# A minibinder against type III pantothenate kinase

The target is a type III pantothenate kinase from Alphaproteobacteria, possibly a single domain of it, and the binder has 85 residues. All structures and binding effects here are computed predictions, with no experimental measurements behind them.

Target sequence: MQTDDPAQVGADRLVNAVAVAAAGDVPAIILDFGTATTFDVVRPAAPDGDVLAIYAGGVIAPGVYCSVKALVAAAAKLPSLAVDKFEPNLPVLGTSTQSAMKSGVLWGYVGLIDGLLTRLKAERGMAEAVVIGTGGMASLFAPHIEAIDKVDSALTMNGLRIIFDRNKG

Starting design: MKLSKEGSIKRLKELIEQFEATEDEKEKKRLFKQITRVLAEMMDMPKDYFENEEFQKLFKSGNQNHFIEKVKNYLEVQEEELKNQ

Backbone model:
Amino acid sequence: MQTDDPAQVGADRLVNAVAVAAAGDVPAIILDFGTATTFDVVRPAAPDGDVLAIYAGGVIAPGVYCSVKALVAAAAKLPSLAVDKFEPNLPVLGTSTQSAMKSGVLWGYVGLIDGLLTRLKAERGMAEAVVIGTGGMASLFAPHIEAIDKVDSALTMNGLRIIFDRNKG
Amino acid sequence: MKLSKEGSIKRLKELIEQFEATEDEKEKKRLFKQITRVLAEMMDMPKDYFENEEFQKLFKSGNQNHFIEKVKNYLEVQEEELKNQ
């Protein structure tokens, strides 16, 4: 693991990196739509080493539900908002409080993800990175984010299985 | 006795529903242990695999809900695979 502070990296993010490396999807950006939305960069290992891939670091952004909660909490007059659907033709310009909130959360989140993916792909050696979506909201957002190459909701559990197999004694 | 894949999915869903429905911390802890044991068995791992120190690192200060969400995502994939058999 090659980060500035390995103790700050959650074990589940490292497990995801193992799964991606085992599938040969390296270099990769793992986009996990969980409680937080995380971006994790996995690079190829040096050719002369025994390690196939390196966890290079990542980005932590607010999760979709956390963002909704924060928006509602910030203003006394805003209603609650459900974000369980994302229509293909959702208008960006809201004409009611609720449609304005829905647009800001959903389209704003697409913009957040697109912006971070663009910047991460500009990192050295990452232009051809495979972007893998995982987590509960991945299927909701993937149709609106061209940069996501595939969705794998079992990524973490598959990674746990791989780690178990490698440590089988 | 080892459950079938379909049986394990059904059992995990039942346990997860009970886990999410209770506010009793002792009951949540008991249910979580049951969930990890059924999951380990379903994945062909030792029943107590998720009780070891490596698994404990996945619980950042006891974040059991985070792990349960990962299990739910996995179960959705496993169910879809059964439909396509």
């Amino acid at each position: 693991m090659q980060t500035d502070d390995p103790a700050q990296v959650g074990a589940d993010r490292l497990v995801n990196a193992v799964a991606v490396a085992a599938a040969g999807d390296v270099p990769a950006i793992i986009l996990d739509f969980g409680t937080a939305t995380t971006f994790d960069v996995v690079r190829p290992a040096a050719p002369d080493g025994d390690v196939l891939a390196i966890y290079a670091g990542g980005v932590i952004a607010p999760g979709v539900y956390c963002s909704v909660k924060a928006l509602v909490a910030a203003a006394a007059k805003l209603p609650s908002l459900a974000v369980d659907k994302f229509e293909p033709n959702l208008p960006v310009l809201g004409t009611s409080t609720q449609s304005a909130m829905k647009s800001g959360v959903l389209w704003g989140y697409v913009g957040l993800i697109d912006g971070l993916l663009t910047r991460l792909k500009a990192e050295r050696g990452m232009a051809e990175a495979v972007v893998i979506g995982t987590g509960g909201m991945a299927s909701l957002f993937a149709p609106h984010i061209e940069a996501i190459d595939k969705v794998d909701s079992a990524l973490t559990m598959n990674g746990l299985r791989i780690i178990f197999d490698r440590n089988k004694g | 006795m080892k459950l079938s894949k379909e049986g394990s999915i059904k059992r995990l869903k039942e346990l997860i529903e009970q886990f999410e429905a209770t506010e009793d911390e002792k009951e949540k802890k008991r249910l979580f242990k049951q969930i990890t044991r059924v999951l380990a068995e379903m994945m062909d791992m030792p029943k107590d695999y998720f009780e070891n120190e490596e698994f404990q690192k996945l619980f950042k200060s006891g974040n059991q809900n985070h792990f349960i969400e990962k299990v739910k995502n996995y179960l959705e994939v496993q169910e879809e695979e059964l439909k396509n058999q």

The starting design lies against a target helix, with binder L39, M43, F67 and Y74 gathered around target M157. Binder M45, P46 and Y49, in a loop, cover target F164, and binder K70 forms a salt bridge with target D32. Each variant is built on the best design so far, the incumbent, and compared with it. All changes are in the binder.

## 1. Y49K

Y49 rests against target F164. With lysine in its place, the design is far less likely to bind, by the model, and no reliable docking emerges. A flexible, charged chain is probably a poor substitute for a ring beside phenylalanine.

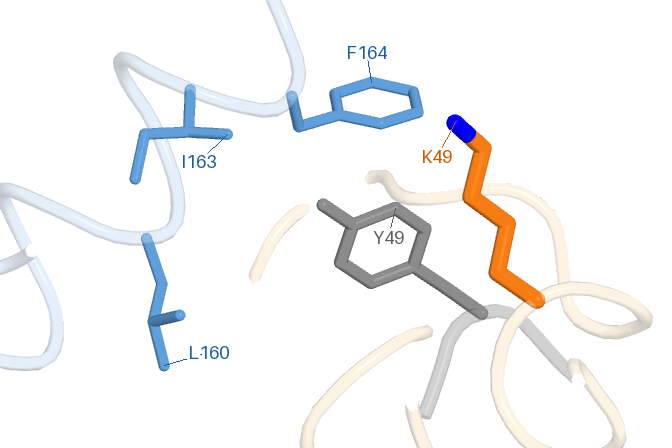
Y49K laid onto the earlier pose near target L160, I163 and F164, with the old side chain gray, the new one orange and target residues blue. Here and below, any dashes link polar atoms that lie close in one sampled model; only those that persist from model to model count as bonds in the text.

## 2. N73G

N73, in helix 4, leans on target S153. The change is predicted to strengthen binding and is carried forward. Glycine only grazes target S153 and A154, while binder F59 gains contact with target L160. Removing the side chain may let the binder settle more comfortably.

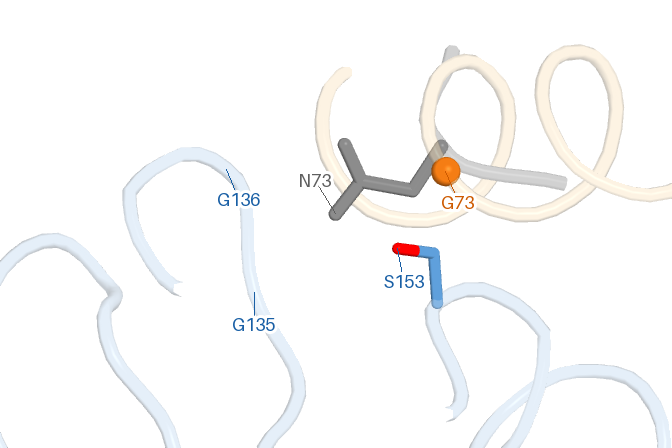
N73G beside target G135, G136 and S153.

## 3. H66Y

H66 lies against target D12 and hydrogen-bonds to it. The variant scores far below the incumbent and has no dependable placement. In this setting the histidine's bond may be an anchor that the longer tyrosine cannot reproduce.

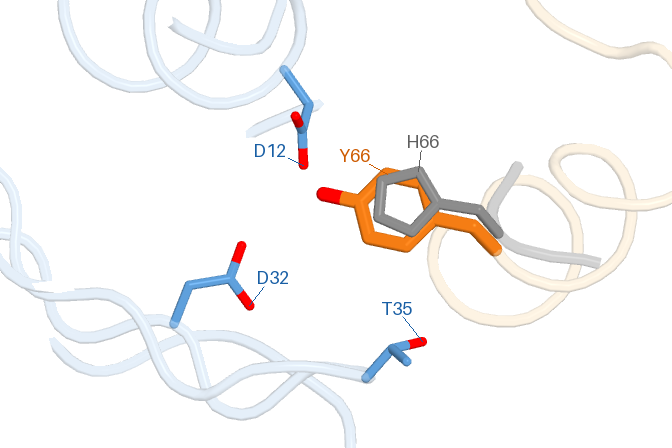
H66Y laid onto the earlier pose near target D12, D32 and T35.

## 4. M45Y and L58M

M45 contacts target R161 and F164, and L58 contacts target A11. The pair is strongly disfavored by the calculation. Both replacements keep those partners, and Y45 adds a hydrogen bond to the backbone of target R161, but binder D44 loses its backbone hydrogen bond to that arginine. The rigid ring may disturb the loop, although either change could be responsible.

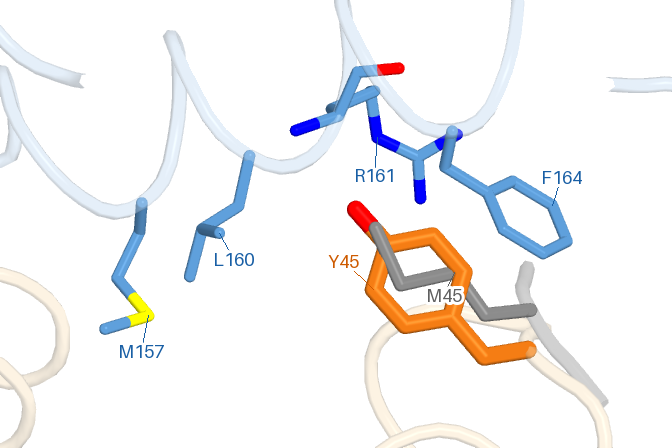
M45Y among target M157, L160, R161 and F164.

## 5. Y74H

Y74 covers target A154 and M157. Histidine is predicted to destabilize the complex greatly, leaving its arrangement uncertain. The smaller, more polar ring probably shields this nonpolar patch poorly.

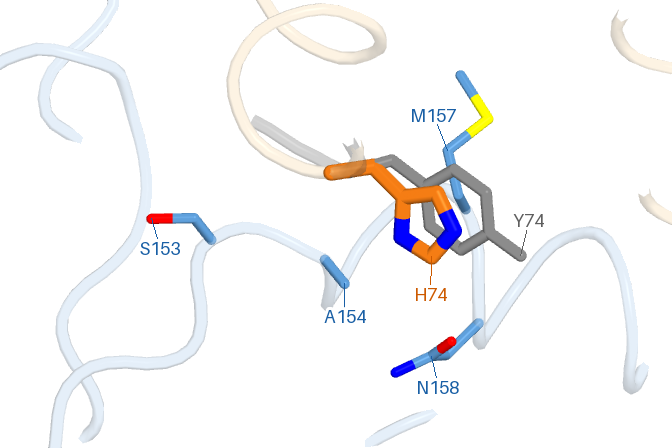
Y74H laid onto the earlier pose near target S153, A154, M157 and N158.

## 6. L58A

L58, in helix 3, touches target A11. The variant scores level with the incumbent, which stays. Alanine scarcely reaches target A11, suggesting that this contact contributes little.

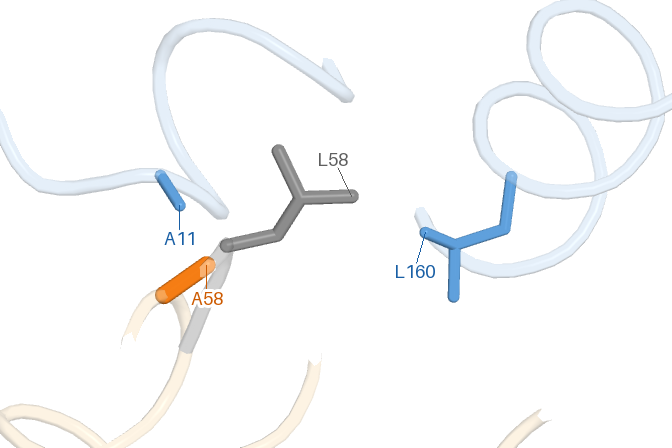
L58A near target A11 and L160.

## 7. F55H

F55, also in helix 3, sits against target L160. The variant is more likely to bind, by the model, and becomes the incumbent. H55 has no lasting target contact, but binder L58 moves from target A11 onto V15, L160 and I163, while binder F59 releases target D12 and L160. The benefit seems indirect: with the phenyl ring gone, leucine can occupy an aliphatic patch that suits it.

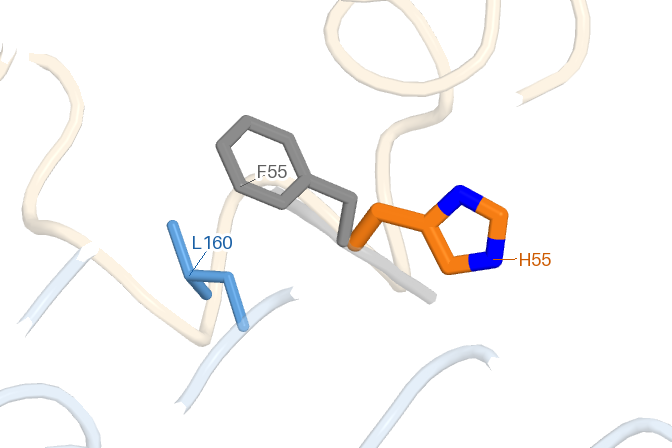
F55H beside target L160.

## 8. V71M

V71, in helix 4, brushes target M157. Methionine is predicted to weaken binding and is not kept. Its contact is just as marginal, so the interface offers no clear explanation.

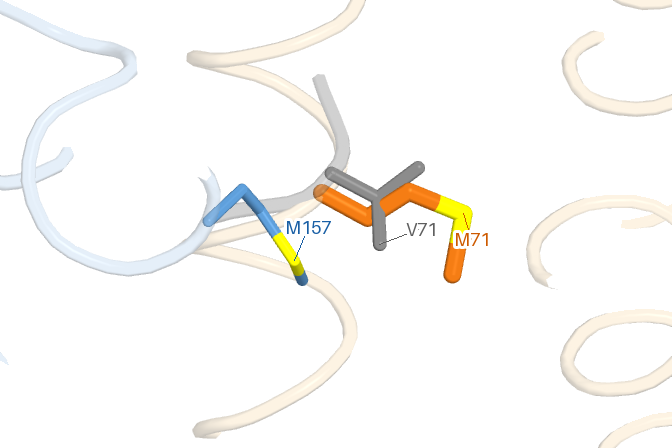
V71M near target M157.

## 9. K13R, F59Y, S61G and H66Y

K13, F59 and S61 have no persistent target contact, and H66 now only skims target D12, G34 and T35. The combination is favored by the calculation, and all four changes are retained. Y59 lightly touches target D12 and L160, Y66 grazes target T156, and the other two stay clear. Binder K60 gains contact with target D12.

No single change can be credited. H66Y, so costly in variant 3, is perhaps tolerated because histidine had already lost its hydrogen bond and K60 now attends to the aspartate.

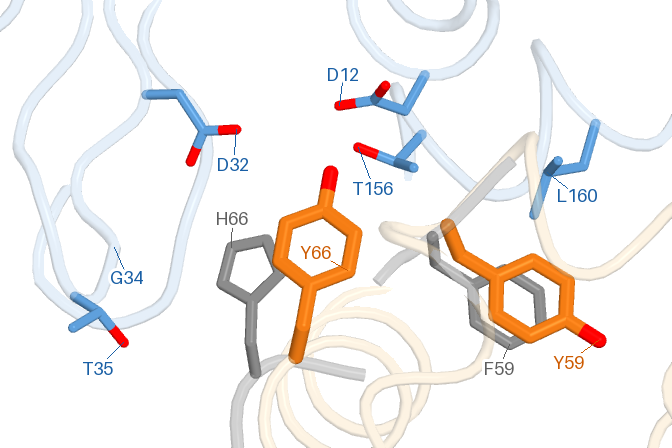
H66Y and F59Y with target D12, D32, G34, T35, T156 and L160.

## 10. K60R and G73P

K60 lies along target D12 in a salt bridge, and G73 just reaches target S153 and A154. This variant scores below the incumbent. R60 keeps the bridge without the close packing, and P73 presses on target G135 and S153. Binder F67 loses target M157, and binder V77 loses target S153 and A154. Proline may distort helix 4, though its effect is not isolated.

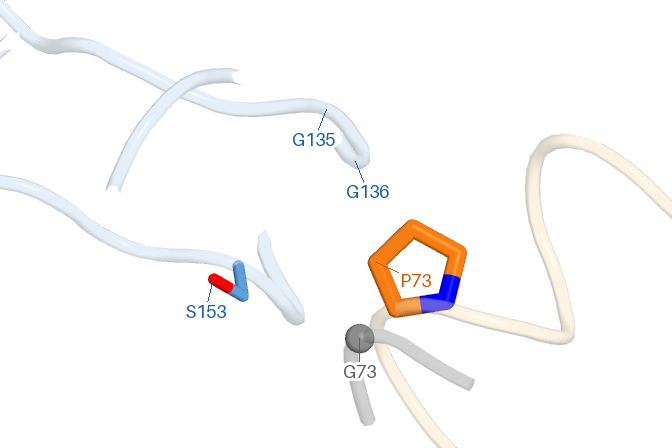
G73P beside target G135, G136 and S153.

## 11. N63Q

N63 is a loop residue without a regular target partner. Predicted binding is essentially unchanged, and the incumbent stands. Glutamine finds no partner either, as might be expected of so conservative a swap.

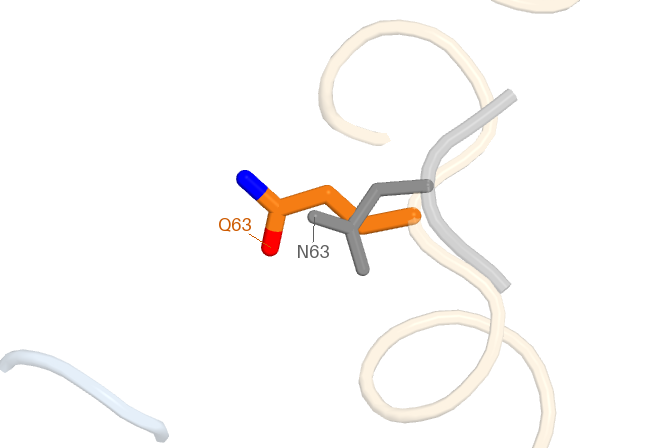
N63Q, with no target residue close enough to draw.

## 12. S8Q

S8, in helix 1, lies off the interface. The calculation has no real preference, so serine stays. Glutamine is likewise out of contact with the target.

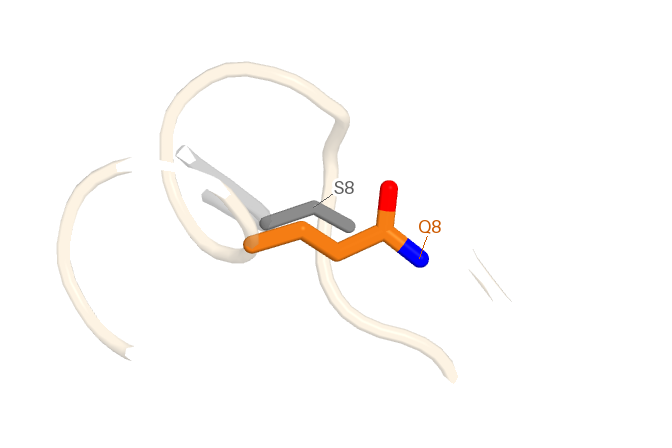
S8Q, with no target residue nearby to show.

## 13. Y74R

In the incumbent, Y74 rests on target M157. Arginine is predicted to weaken binding severely, and the model cannot place the binder with confidence. Taken with Y74H, this suggests that the site needs a broad, largely nonpolar face.

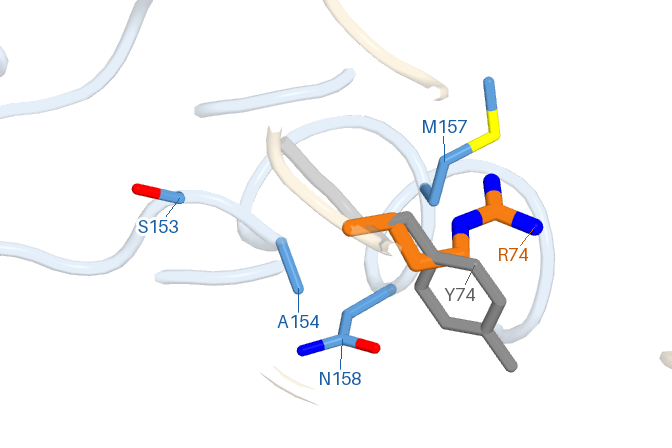
Y74R laid onto the earlier pose near target S153, A154, M157 and N158.

## 14. L58I and K70Q

L58 contacts target A11, V15, L160 and I163, while K70 pairs with target D32 and lies against T156. Together the changes are predicted to destabilize the complex. I58 keeps only target L160 and adds a backbone hydrogen bond with D12. Q70 stays against target T156 and hydrogen-bonds to it, but the salt bridge is gone.

Elsewhere, binder F50 reaches target L160, binder Y66 bonds to target D32, and binder V77 leaves target S153. The gains apparently fail to repay the lost packing, the lost charge pair, or both.

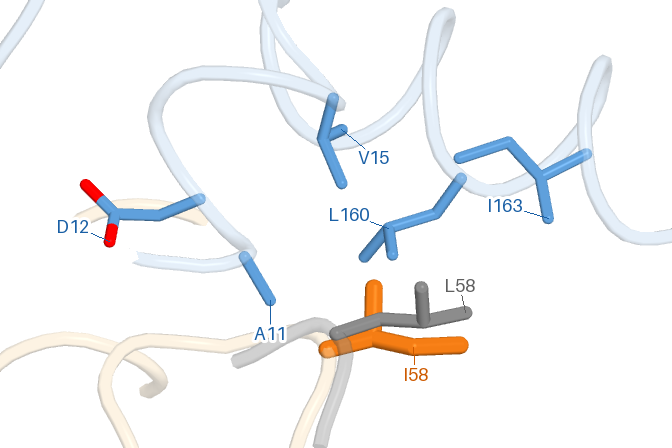
L58I among target A11, D12, V15, L160 and I163.

## 15. Y59M

Y59 makes only glancing contact with target D12 and L160. The variant scores far below the incumbent. Methionine holds no target contact, and the binder shifts position. The ring may support the loop's shape, since its direct contacts hardly explain so large an effect.

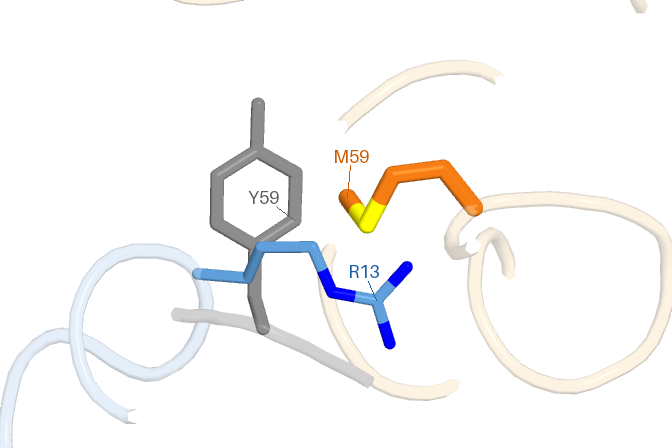
Y59M near target R13, with the old binder laid onto the new pose.

## 16. M45V

M45 lies across target R161 and F164. With valine, the design is less likely to bind, by the model. Both partners remain, though binder V77 loses target S153. Methionine's flexible, unbranched chain may fit here better than either valine or the tyrosine of variant 4.

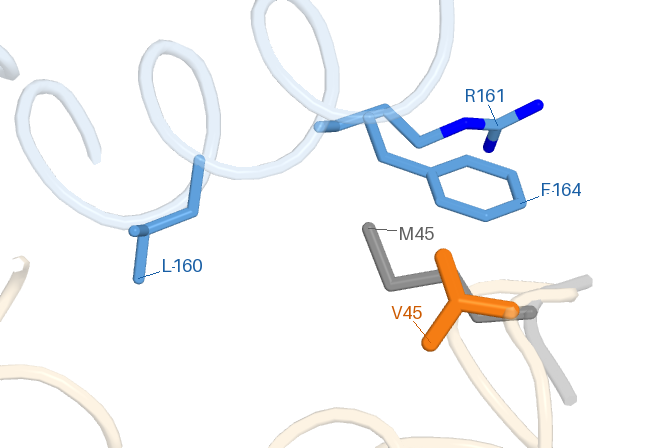
M45V beside target L160, R161 and F164.

## 17. M1S and E69D

M1 is away from the interface, and E69, in helix 4, skirts target F33, G34, T35 and G136. The pair is predicted to stabilize the complex, and both are kept. S1 remains out of contact, D69 hydrogen-bonds to the backbone of target G136, and binder V77 loses target S153. The shorter acid plausibly meets an exposed backbone amide better, but neither change is tested alone.

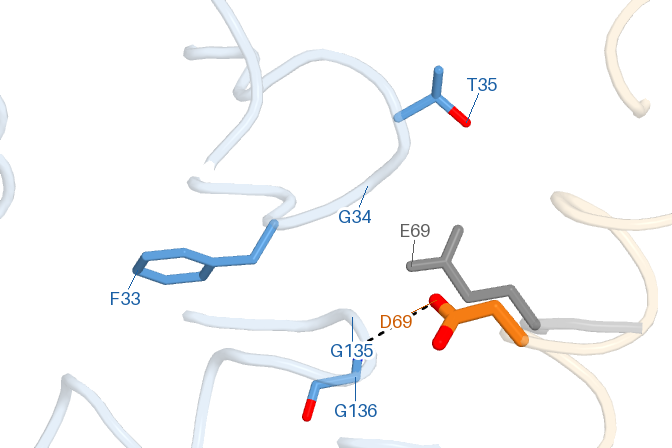
E69D near target F33, G34, T35, G135 and G136.

## 18. M43D

M43, in helix 2, rests on target M157 and makes a backbone hydrogen bond to target R161. Aspartate is heavily disfavored by the calculation, with no trustworthy docking. It probably strips nonpolar cover from target M157 and puts a charge there, a cost the nearby arginine does not offset.

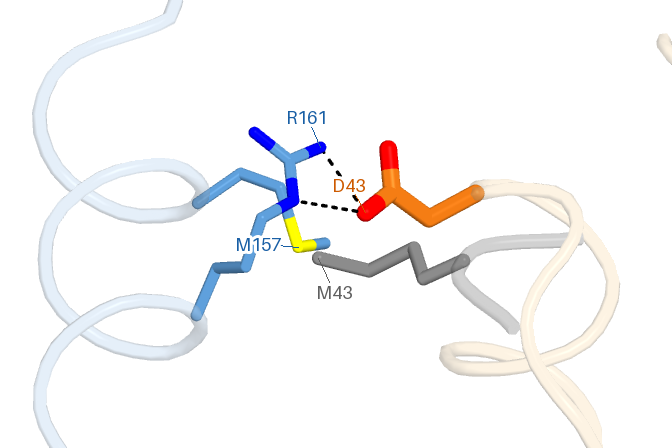
M43D laid onto the earlier pose near target M157 and R161.

## What the target wants

The best design is variant 17, carrying M1S, K13R, F55H, F59Y, S61G, H66Y, E69D and N73G. It scores far above the start, and its interface is modelled with confidence.

Final design: SKLSKEGSIKRLRELIEQFEATEDEKEKKRLFKQITRVLAEMMDMPKDYFENEEHQKLYKGGNQNYFIDKVKGYLEVQEEELKNQ

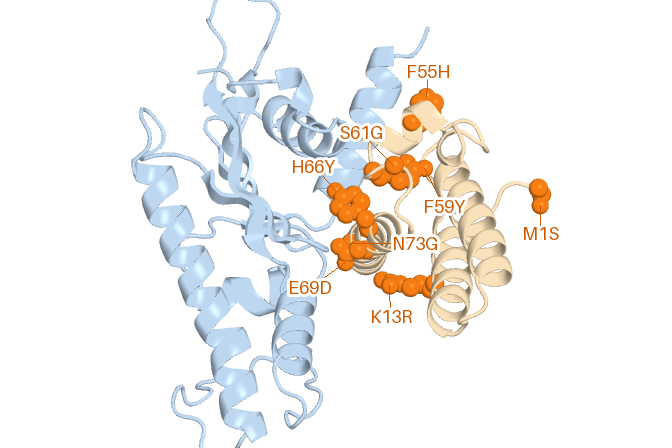
The final complex, with the target pale blue, the binder pale orange and side chains that differ from the start as orange spheres.

The predictions favor nonpolar cover along the target helix. Binder L39, M43, F67 and Y74 surround target M157, while binder M45, P46 and Y49 cover target F164. Methionine is preferred at 43 and 45, and tyrosine at 49 and 74. Binder L58 suits target V15, L160 and I163, which it reaches once histidine replaces F55.

Around this core, the favored design pairs binder K60 and K70 with target D12 and D32, and offers the short acid D69 to the backbone of target G136. Glycine is preferred to asparagine at binder position 73, and tyrosine to methionine at 59.

The calculations argue against charged or more polar replacements at binder positions 43, 49 and 74, methionine at 71, and possibly proline at 73. They also caution against trading established packing or salt bridges for new hydrogen bonds, and against judging a change such as H66Y apart from its neighbors.